# Shaping a nanobody against a DUF1330 protein

The target, a DUF1330 domain-containing protein from Reichenbachiella sp.: MEKVILVVLATINPLEKEAANHYMTQANEMFKSVGAKPLYKYPLEKQFIGKLNIQMTAAIEFPNQKSFDAVFESEAYQQLIPDREKGFSFLNAYISKPAAK

The starting nanobody: QVKLQESGGGLVQPGESLTLSCAVSVRSFSLVSLGWYRQAPGKQREMVASINNFGDTTYLDSVKGRFTVSRDNTKNTVKLQMNSLKPEDTAIYYCNAEEIIEDPFEDYWGQGTQVTVSS

Predicted complex (target, then binder):
Amino acid sequence: MEKVILVVLATINPLEKEAANHYMTQANEMFKSVGAKPLYKYPLEKQFIGKLNIQMTAAIEFPNQKSFDAVFESEAYQQLIPDREKGFSFLNAYISKPAAK
Amino acid sequence: QVKLQESGGGLVQPGESLTLSCAVSVRSFSLVSLGWYRQAPGKQREMVASINNFGDTTYLDSVKGRFTVSRDNTKNTVKLQMNSLKPEDTAIYYCNAEEIIEDPFEDYWGQGTQVTVSS
């Protein structure tokens, strides 16, 4: 049973702060409901290398692929997509695994 | 404790300019997004301008090209330069700071400063 890591890079759309807050609050409740755990959450202060301005980064650890799919394939999550789409001027999410060692 | 203090409001004629300033007292000014909101009597508060910690700006469509938001991370201030003012810009203007230190993020607000553009 291999854990799944979700890595998120995001910048909030200041015109749609309520949508962003609603998405984050509801998504975090869904993560918690399947035993997912935050590994880190950081606001980003300044760009050191690169050109992409990202306001925050987070990583969430899911117990297994089944728990991950149970959230992201759910009707409840699908209903949040409109808020995700308008609440963030940038959002990328990446699927990864725990590092060896 | 977080404190935001606006200044620079007043009464002006149409076409004139004003500069609003906000002194921001927060733990980590470089980590916050800053903004200016306004509220006219009987209307909902609306975002006028926003500037994030990287300097990316967003403006209400009706003020684009007339208003400019800027931040000074050494003086912990955010400013709104308002040019070509119109009677429709009359409102109380509020400074806002947004911290992402808990889930969800927290907003902080100043007391507001009145801008009146005579008709």

The site on the target spans helical residues from Lys17 to Asn28, strand residues including Ile12, Lys41, Pro43, Gln55 and Met56, and loops around Pro14, Glu45 and Asn53. All structures and binding outcomes here are computed predictions, not measurements.

Each design makes one mutation in the template, the best nanobody so far. Numbering runs sequentially along each chain and follows no antibody scheme.

## p.Phe54Leu

Phe54 lies in CDR2 of the starting nanobody, which has no reliable modelled pose from which to read contacts. With leucine here, predicted affinity rises, and the design becomes the template. Leu54 rests against target Leu44, Glu45, Lys46, Asn53 and Ile54. Their hydrocarbon portions plausibly suit a nonpolar side chain, but without a starting pose the advantage over phenylalanine is unexplained.

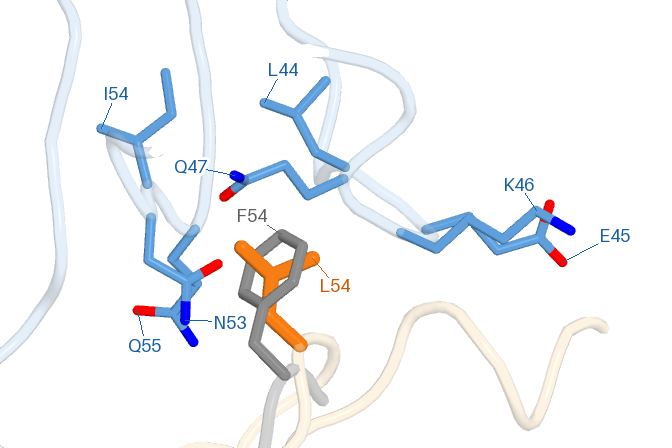
p.Phe54Leu beside target Leu44 to Gln47 and Asn53 to Gln55, with the old side chain gray, the new one orange and target residues blue. The close-ups each come from a single predicted structure, whose polar contacts are dashed; a bond that most other predictions lack is treated as absent in the text.

## p.Ile100Ser

In CDR3, Ile100 packs against target Ile12, Pro43, Gln55 and Met56, and its backbone hydrogen-bonds to target Lys41. Serine is disfavored by the calculation, so isoleucine stays. Ser100 only grazes target Ile12, Gln55 and Met56. A small polar side chain probably leaves this largely hydrophobic patch underfilled.

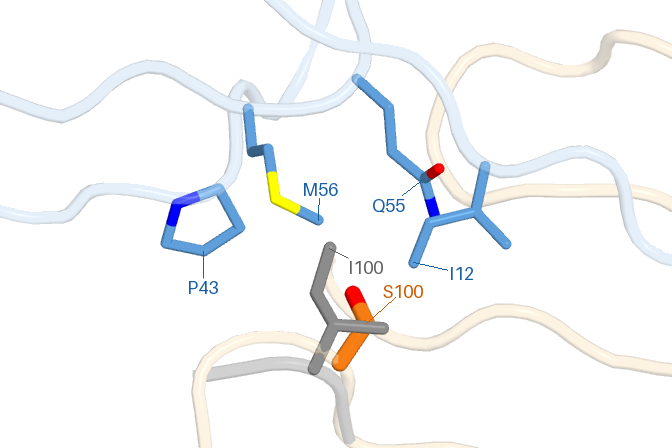
p.Ile100Ser with target Ile12, Pro43, Gln55 and Met56.

## p.Glu98Phe

Glu98, also in CDR3, lies against target Lys17 and forms a salt bridge with it. The calculation favors phenylalanine, which is carried forward. The ring keeps the contact with Lys17 and reaches target Ile12, while binder Asp56 gains contact with target Asn53. Lysine has a long hydrocarbon stem, and covering it along with Ile12 seems to be worth more than this charge pair.

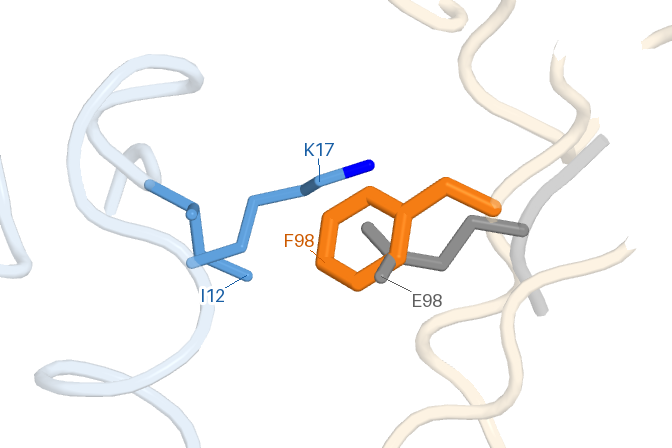
p.Glu98Phe with target Ile12 and Lys17.

## p.Phe105Gln

CDR3 residue Phe105 contacts target Ile12, Ala20, Asn21 and Met24, with a backbone hydrogen bond to Asn21. Glutamine leaves predicted affinity about level, and the template stands. Gln105 gives up target Ile12 and Ala20, stays against Asn21 and Met24, and hydrogen-bonds to Asn21 and Thr25. The new polar contacts may offset the lost packing.

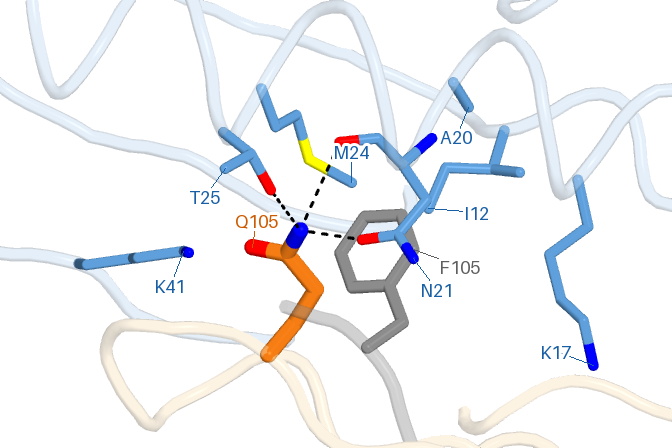
p.Phe105Gln among target Ile12, Ala20, Asn21, Met24 and Thr25.

## p.Phe105Lys

The same Phe105, lying between target Ile12 and the helix, now becomes lysine. Predicted affinity falls, and phenylalanine is kept. Lys105 still touches target Asn21 and Met24 but brings its positive charge near target Lys41. Binder Phe98 also loses target Ile12, and hydrogen bonds from binder residues 100 and 103 disappear. Repulsion and reduced packing are both likely contributors.

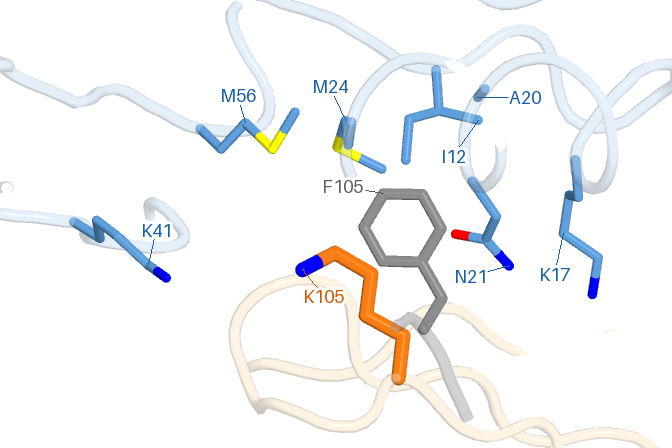
p.Phe105Lys among target Ile12, Asn21, Met24 and Lys41.

## p.Asp103Ser

Asp103 in CDR3 hydrogen-bonds to Thr25 and Asn28 on the target helix. The calculation is essentially indifferent to serine, which is not adopted. Ser103 bonds to the side chain and backbone of target Thr25 but no longer to Asn28. Neither the negative charge nor the link to Asn28 appears essential.

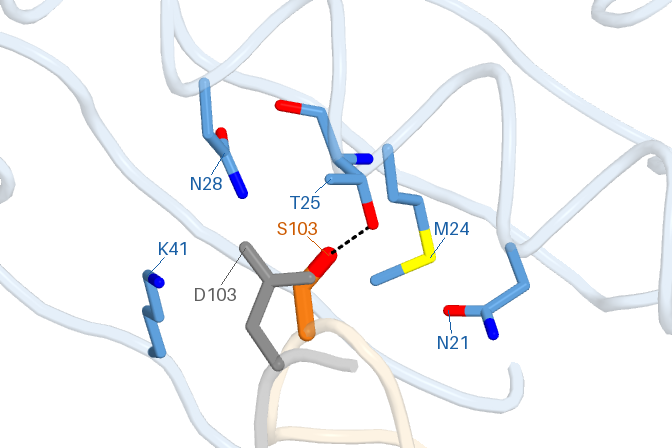
p.Asp103Ser near target Met24, Thr25 and Asn28.

## p.Thr58His

Thr58, in CDR2, sits against target Pro14. With histidine, predicted affinity hardly moves, so the template is unchanged. His58 touches both Pro14 and Leu15 of the target, but binder Ser50 loses its contact with Pro14. The gain and loss may simply cancel.

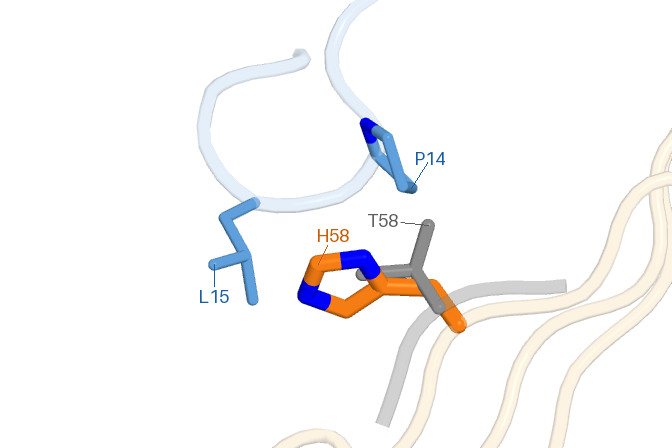
p.Thr58His with target Pro14 and Leu15.

## p.Asp103Leu

Here Asp103, the hydrogen-bond partner of target Thr25 and Asn28, becomes leucine. This design is favored by the calculation and takes over as the template. Leu103 packs against target Met24 and Asn28, and binder Asn53 settles against target Gln55. Exposed hydrogen bonds often earn little because water offers alternatives, so covering the methionine probably gains more than either aspartate or serine can.

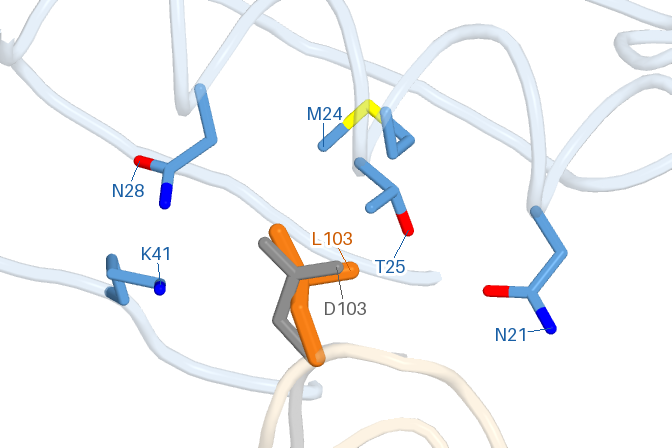
p.Asp103Leu near target Met24, Thr25 and Asn28.

## p.Asn52Tyr

Asn52 in CDR2 makes only glancing contact with target Thr11 and Gln55. Predicted affinity falls with tyrosine, and the mutation is dropped. Tyr52 packs on target Thr11 and Pro14 and hydrogen-bonds to the backbone of target Ile12. However, binder Leu54 loses target Asn53 and Ile54, and binder Met47 loses Pro14. The large ring seems to win its contacts by displacing its neighbors.

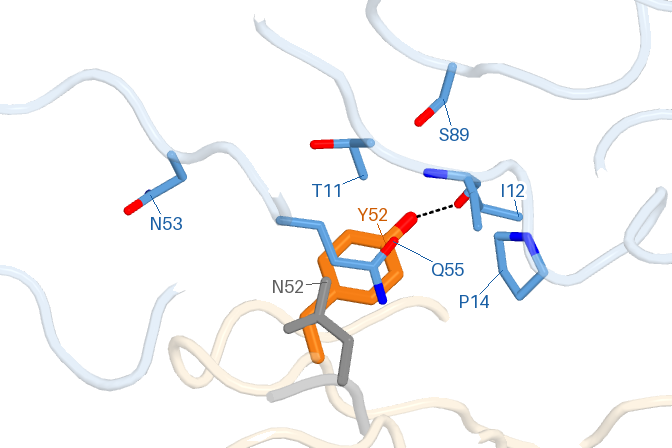
p.Asn52Tyr among target Thr11, Ile12, Pro14 and Gln55.

## p.Phe105His

In the current template, Phe105 touches target Ile12, Asn21 and Met24. Histidine is strongly disfavored by the calculation, and Phe105 remains. His105 keeps the backbone hydrogen bond to target Asn21 but packs only on Met24. Its smaller, more polar ring appears to surrender packing without the compensating bonds of glutamine, though the contacts do not fully explain so large a drop.

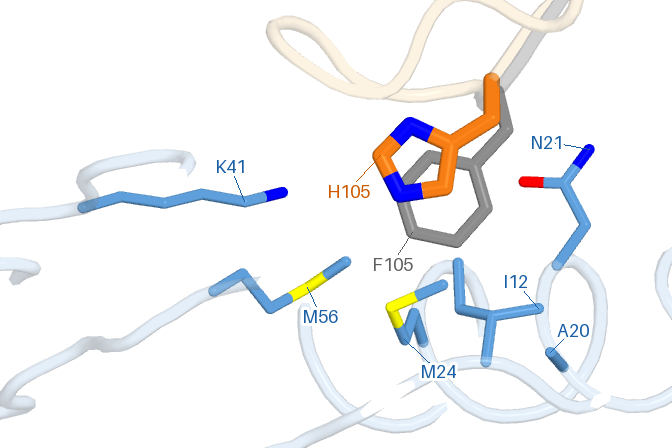
p.Phe105His among target Ile12, Ala20, Asn21 and Met24.

## p.Leu31Glu

Leu31 of CDR1 leans on target Pro43 and Glu45. Glutamate makes little difference to predicted affinity and is not kept. Glu31 retains Pro43 and loses Glu45, while binder Ile100 and Ile101 rearrange their contacts, with both gains and losses. The position seems tolerant, even of a negative charge.

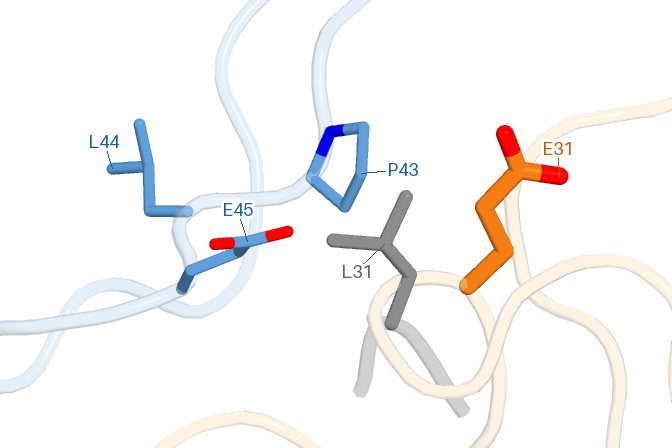
p.Leu31Glu with target Pro43, Leu44 and Glu45.

## p.Ser50Arg

Ser50, in CDR2, lies against target Pro14. With arginine, predicted affinity falls sharply, so serine stays. Arg50 still touches Pro14, but binder Met47 no longer does. Binder Tyr37 loses its hydrogen bond to target Lys17, and binder Asn53 loses its bond to the backbone of target Gln55. There is probably too little room for a long, charged side chain.

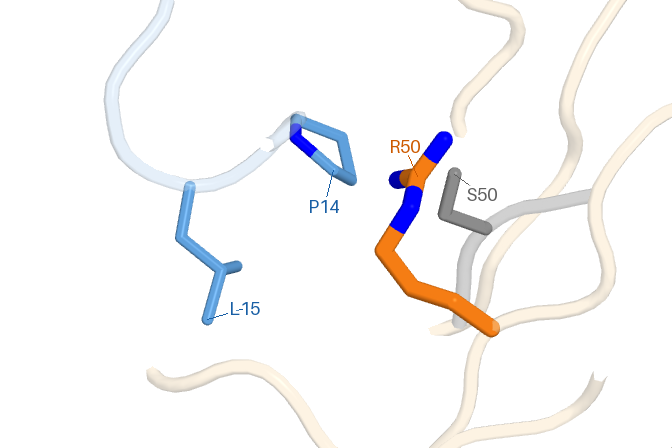
p.Ser50Arg with target Pro14 and Leu15.

## p.Asp107Pro

Asp107 in CDR3 forms a salt bridge with target Lys17. The calculation heavily disfavors proline, and the template keeps its aspartate. Pro107 has no stable contact with the target, binder Tyr37 loses its bond to Lys17, and binder Phe98 slips off target Ile12. Proline both removes the charge and restricts the backbone, so either effect could be responsible.

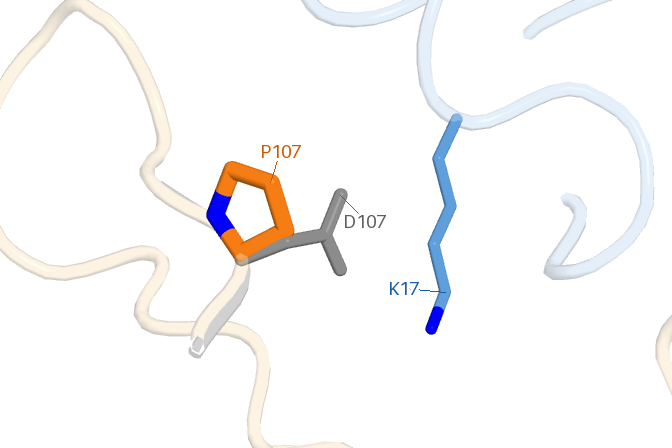
p.Asp107Pro with target Lys17.

## p.Asn52Ile

Asn52, which just brushes target Thr11 and Gln55, now becomes isoleucine. The mutation is disfavored by the calculation and set aside. Ile52 packs on target Gln55, but binder Asn53 loses its packing and backbone bond with that residue, and binder Leu54 loses target Leu44. As with tyrosine, the neighbors pay for the new contact, suggesting that Asn52 helps CDR2 sit properly.

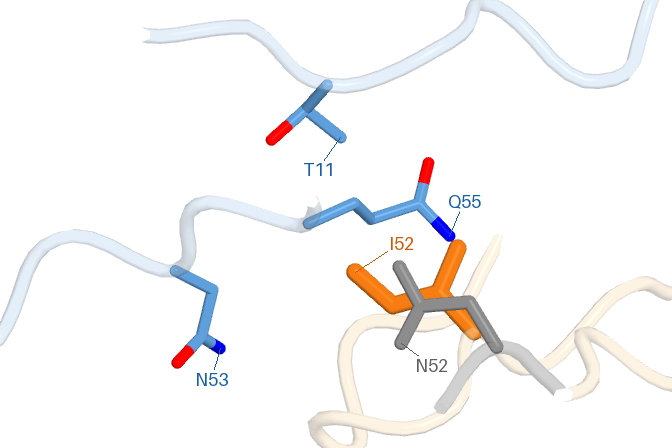
p.Asn52Ile with target Thr11, Asn53 and Gln55.

## p.Asn53Trp

The binder's Asn53, in CDR2, hydrogen-bonds to the backbone of target Leu44 and Gln55, and also packs against and bonds to the Gln55 side chain. With tryptophan, predicted affinity holds roughly steady, and the template stands. Trp53 keeps the Leu44 bond and lies against target Glu45 and Gln55, while binder Leu54 loses Leu44 and Glu45. Added packing may roughly balance what is given up.

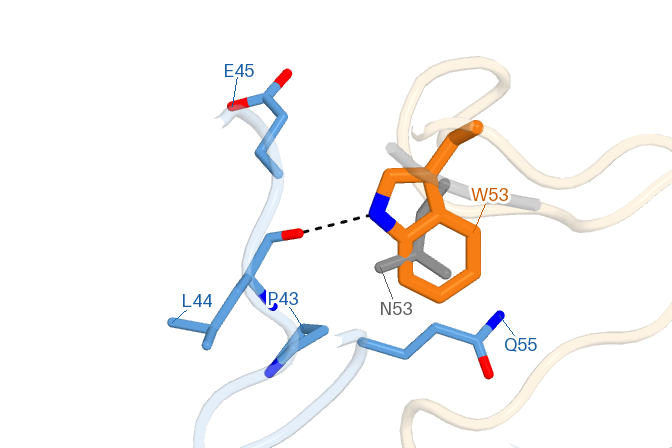
p.Asn53Trp with target Pro43, Leu44, Glu45 and Gln55.

## p.Ile100Phe

In this template, Ile100 contacts target Pro43, Gln55 and Met56. Predicted affinity rises with phenylalanine, giving a new template. Phe100 keeps those partners and also reaches target Ile12. Binder Ile101 gains target Pro43 and a backbone hydrogen bond to Lys41, and binder Phe105 regains target Ala20. Together with the serine result, this suggests that the patch rewards hydrophobic bulk.

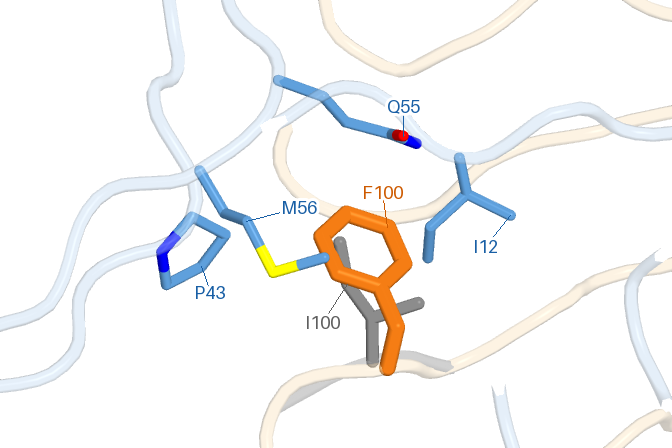
p.Ile100Phe with target Ile12, Pro43, Gln55 and Met56.

## p.Leu54Phe

Leu54 rests against target Leu44, Glu45, Lys46, Asn53 and Ile54, and this mutation restores the original phenylalanine. The calculation rates the two about equally, so leucine stays. Phe54 shifts off target Leu44 and Glu45 onto Gln55, keeping the other partners. Leucine's early advantage thus seems to depend on context, since either residue serves once CDR3 carries its mutations.

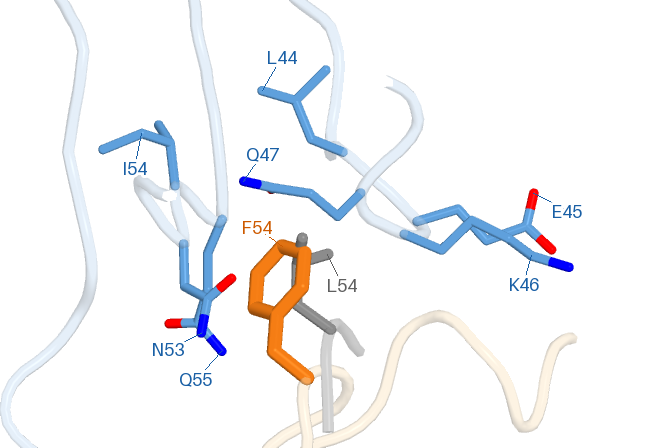
p.Leu54Phe beside target Leu44 to Gln47 and Asn53 to Gln55.

## The resulting nanobody

The best design is p.Phe54Leu/p.Glu98Phe/p.Ile100Phe/p.Asp103Leu. The calculation favors it by a wide margin over the start and models its interface with confidence.

Its sequence: QVKLQESGGGLVQPGESLTLSCAVSVRSFSLVSLGWYRQAPGKQREMVASINNLGDTTYLDSVKGRFTVSRDNTKNTVKLQMNSLKPEDTAIYYCNAFEFIELPFEDYWGQGTQVTVSS

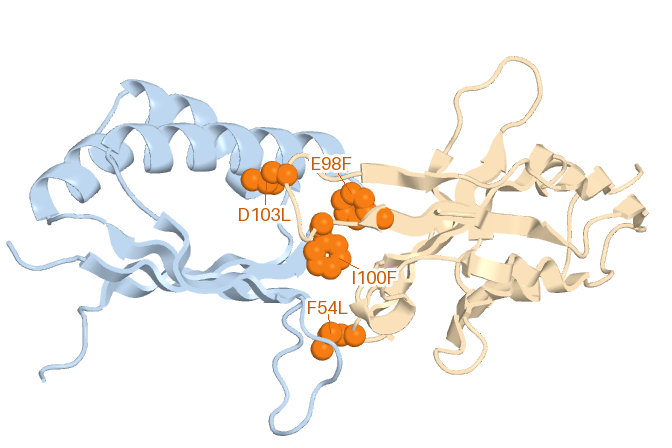
The final complex, with the target pale blue, the binder pale orange and side chains that differ from the start as orange spheres.

## What the predictions favor at this site

The predictions favor a hydrophobic CDR3 spread across the target's strands and helix. Phenylalanines at binder positions 98, 100 and 105 converge on target Ile12, with Phe100 also covering Pro43 and Met56. Leucine at binder position 103 joins Phe105 on target Met24. Glutamine is tolerated at 105, apparently by substituting hydrogen bonds.

Polar contacts frame this core. Target Lys17 pairs with binder Asp107 and hydrogen-bonds to binder Tyr37 and Asn96, while binder Asn53 bonds to target Leu44 and Gln55. Beside it, binder position 54 accepts leucine or, in the final context, phenylalanine. Binder positions 31, 53 and 58 each tolerate the one alternative tried.

The calculation favors keeping Ser50 and Asn52 in the binder, where the larger replacements cost neighboring contacts. It also argues against serine at 100, lysine or histidine at 105, and proline at 107. Added contacts are worth having when the rest of the modelled interface stays in place.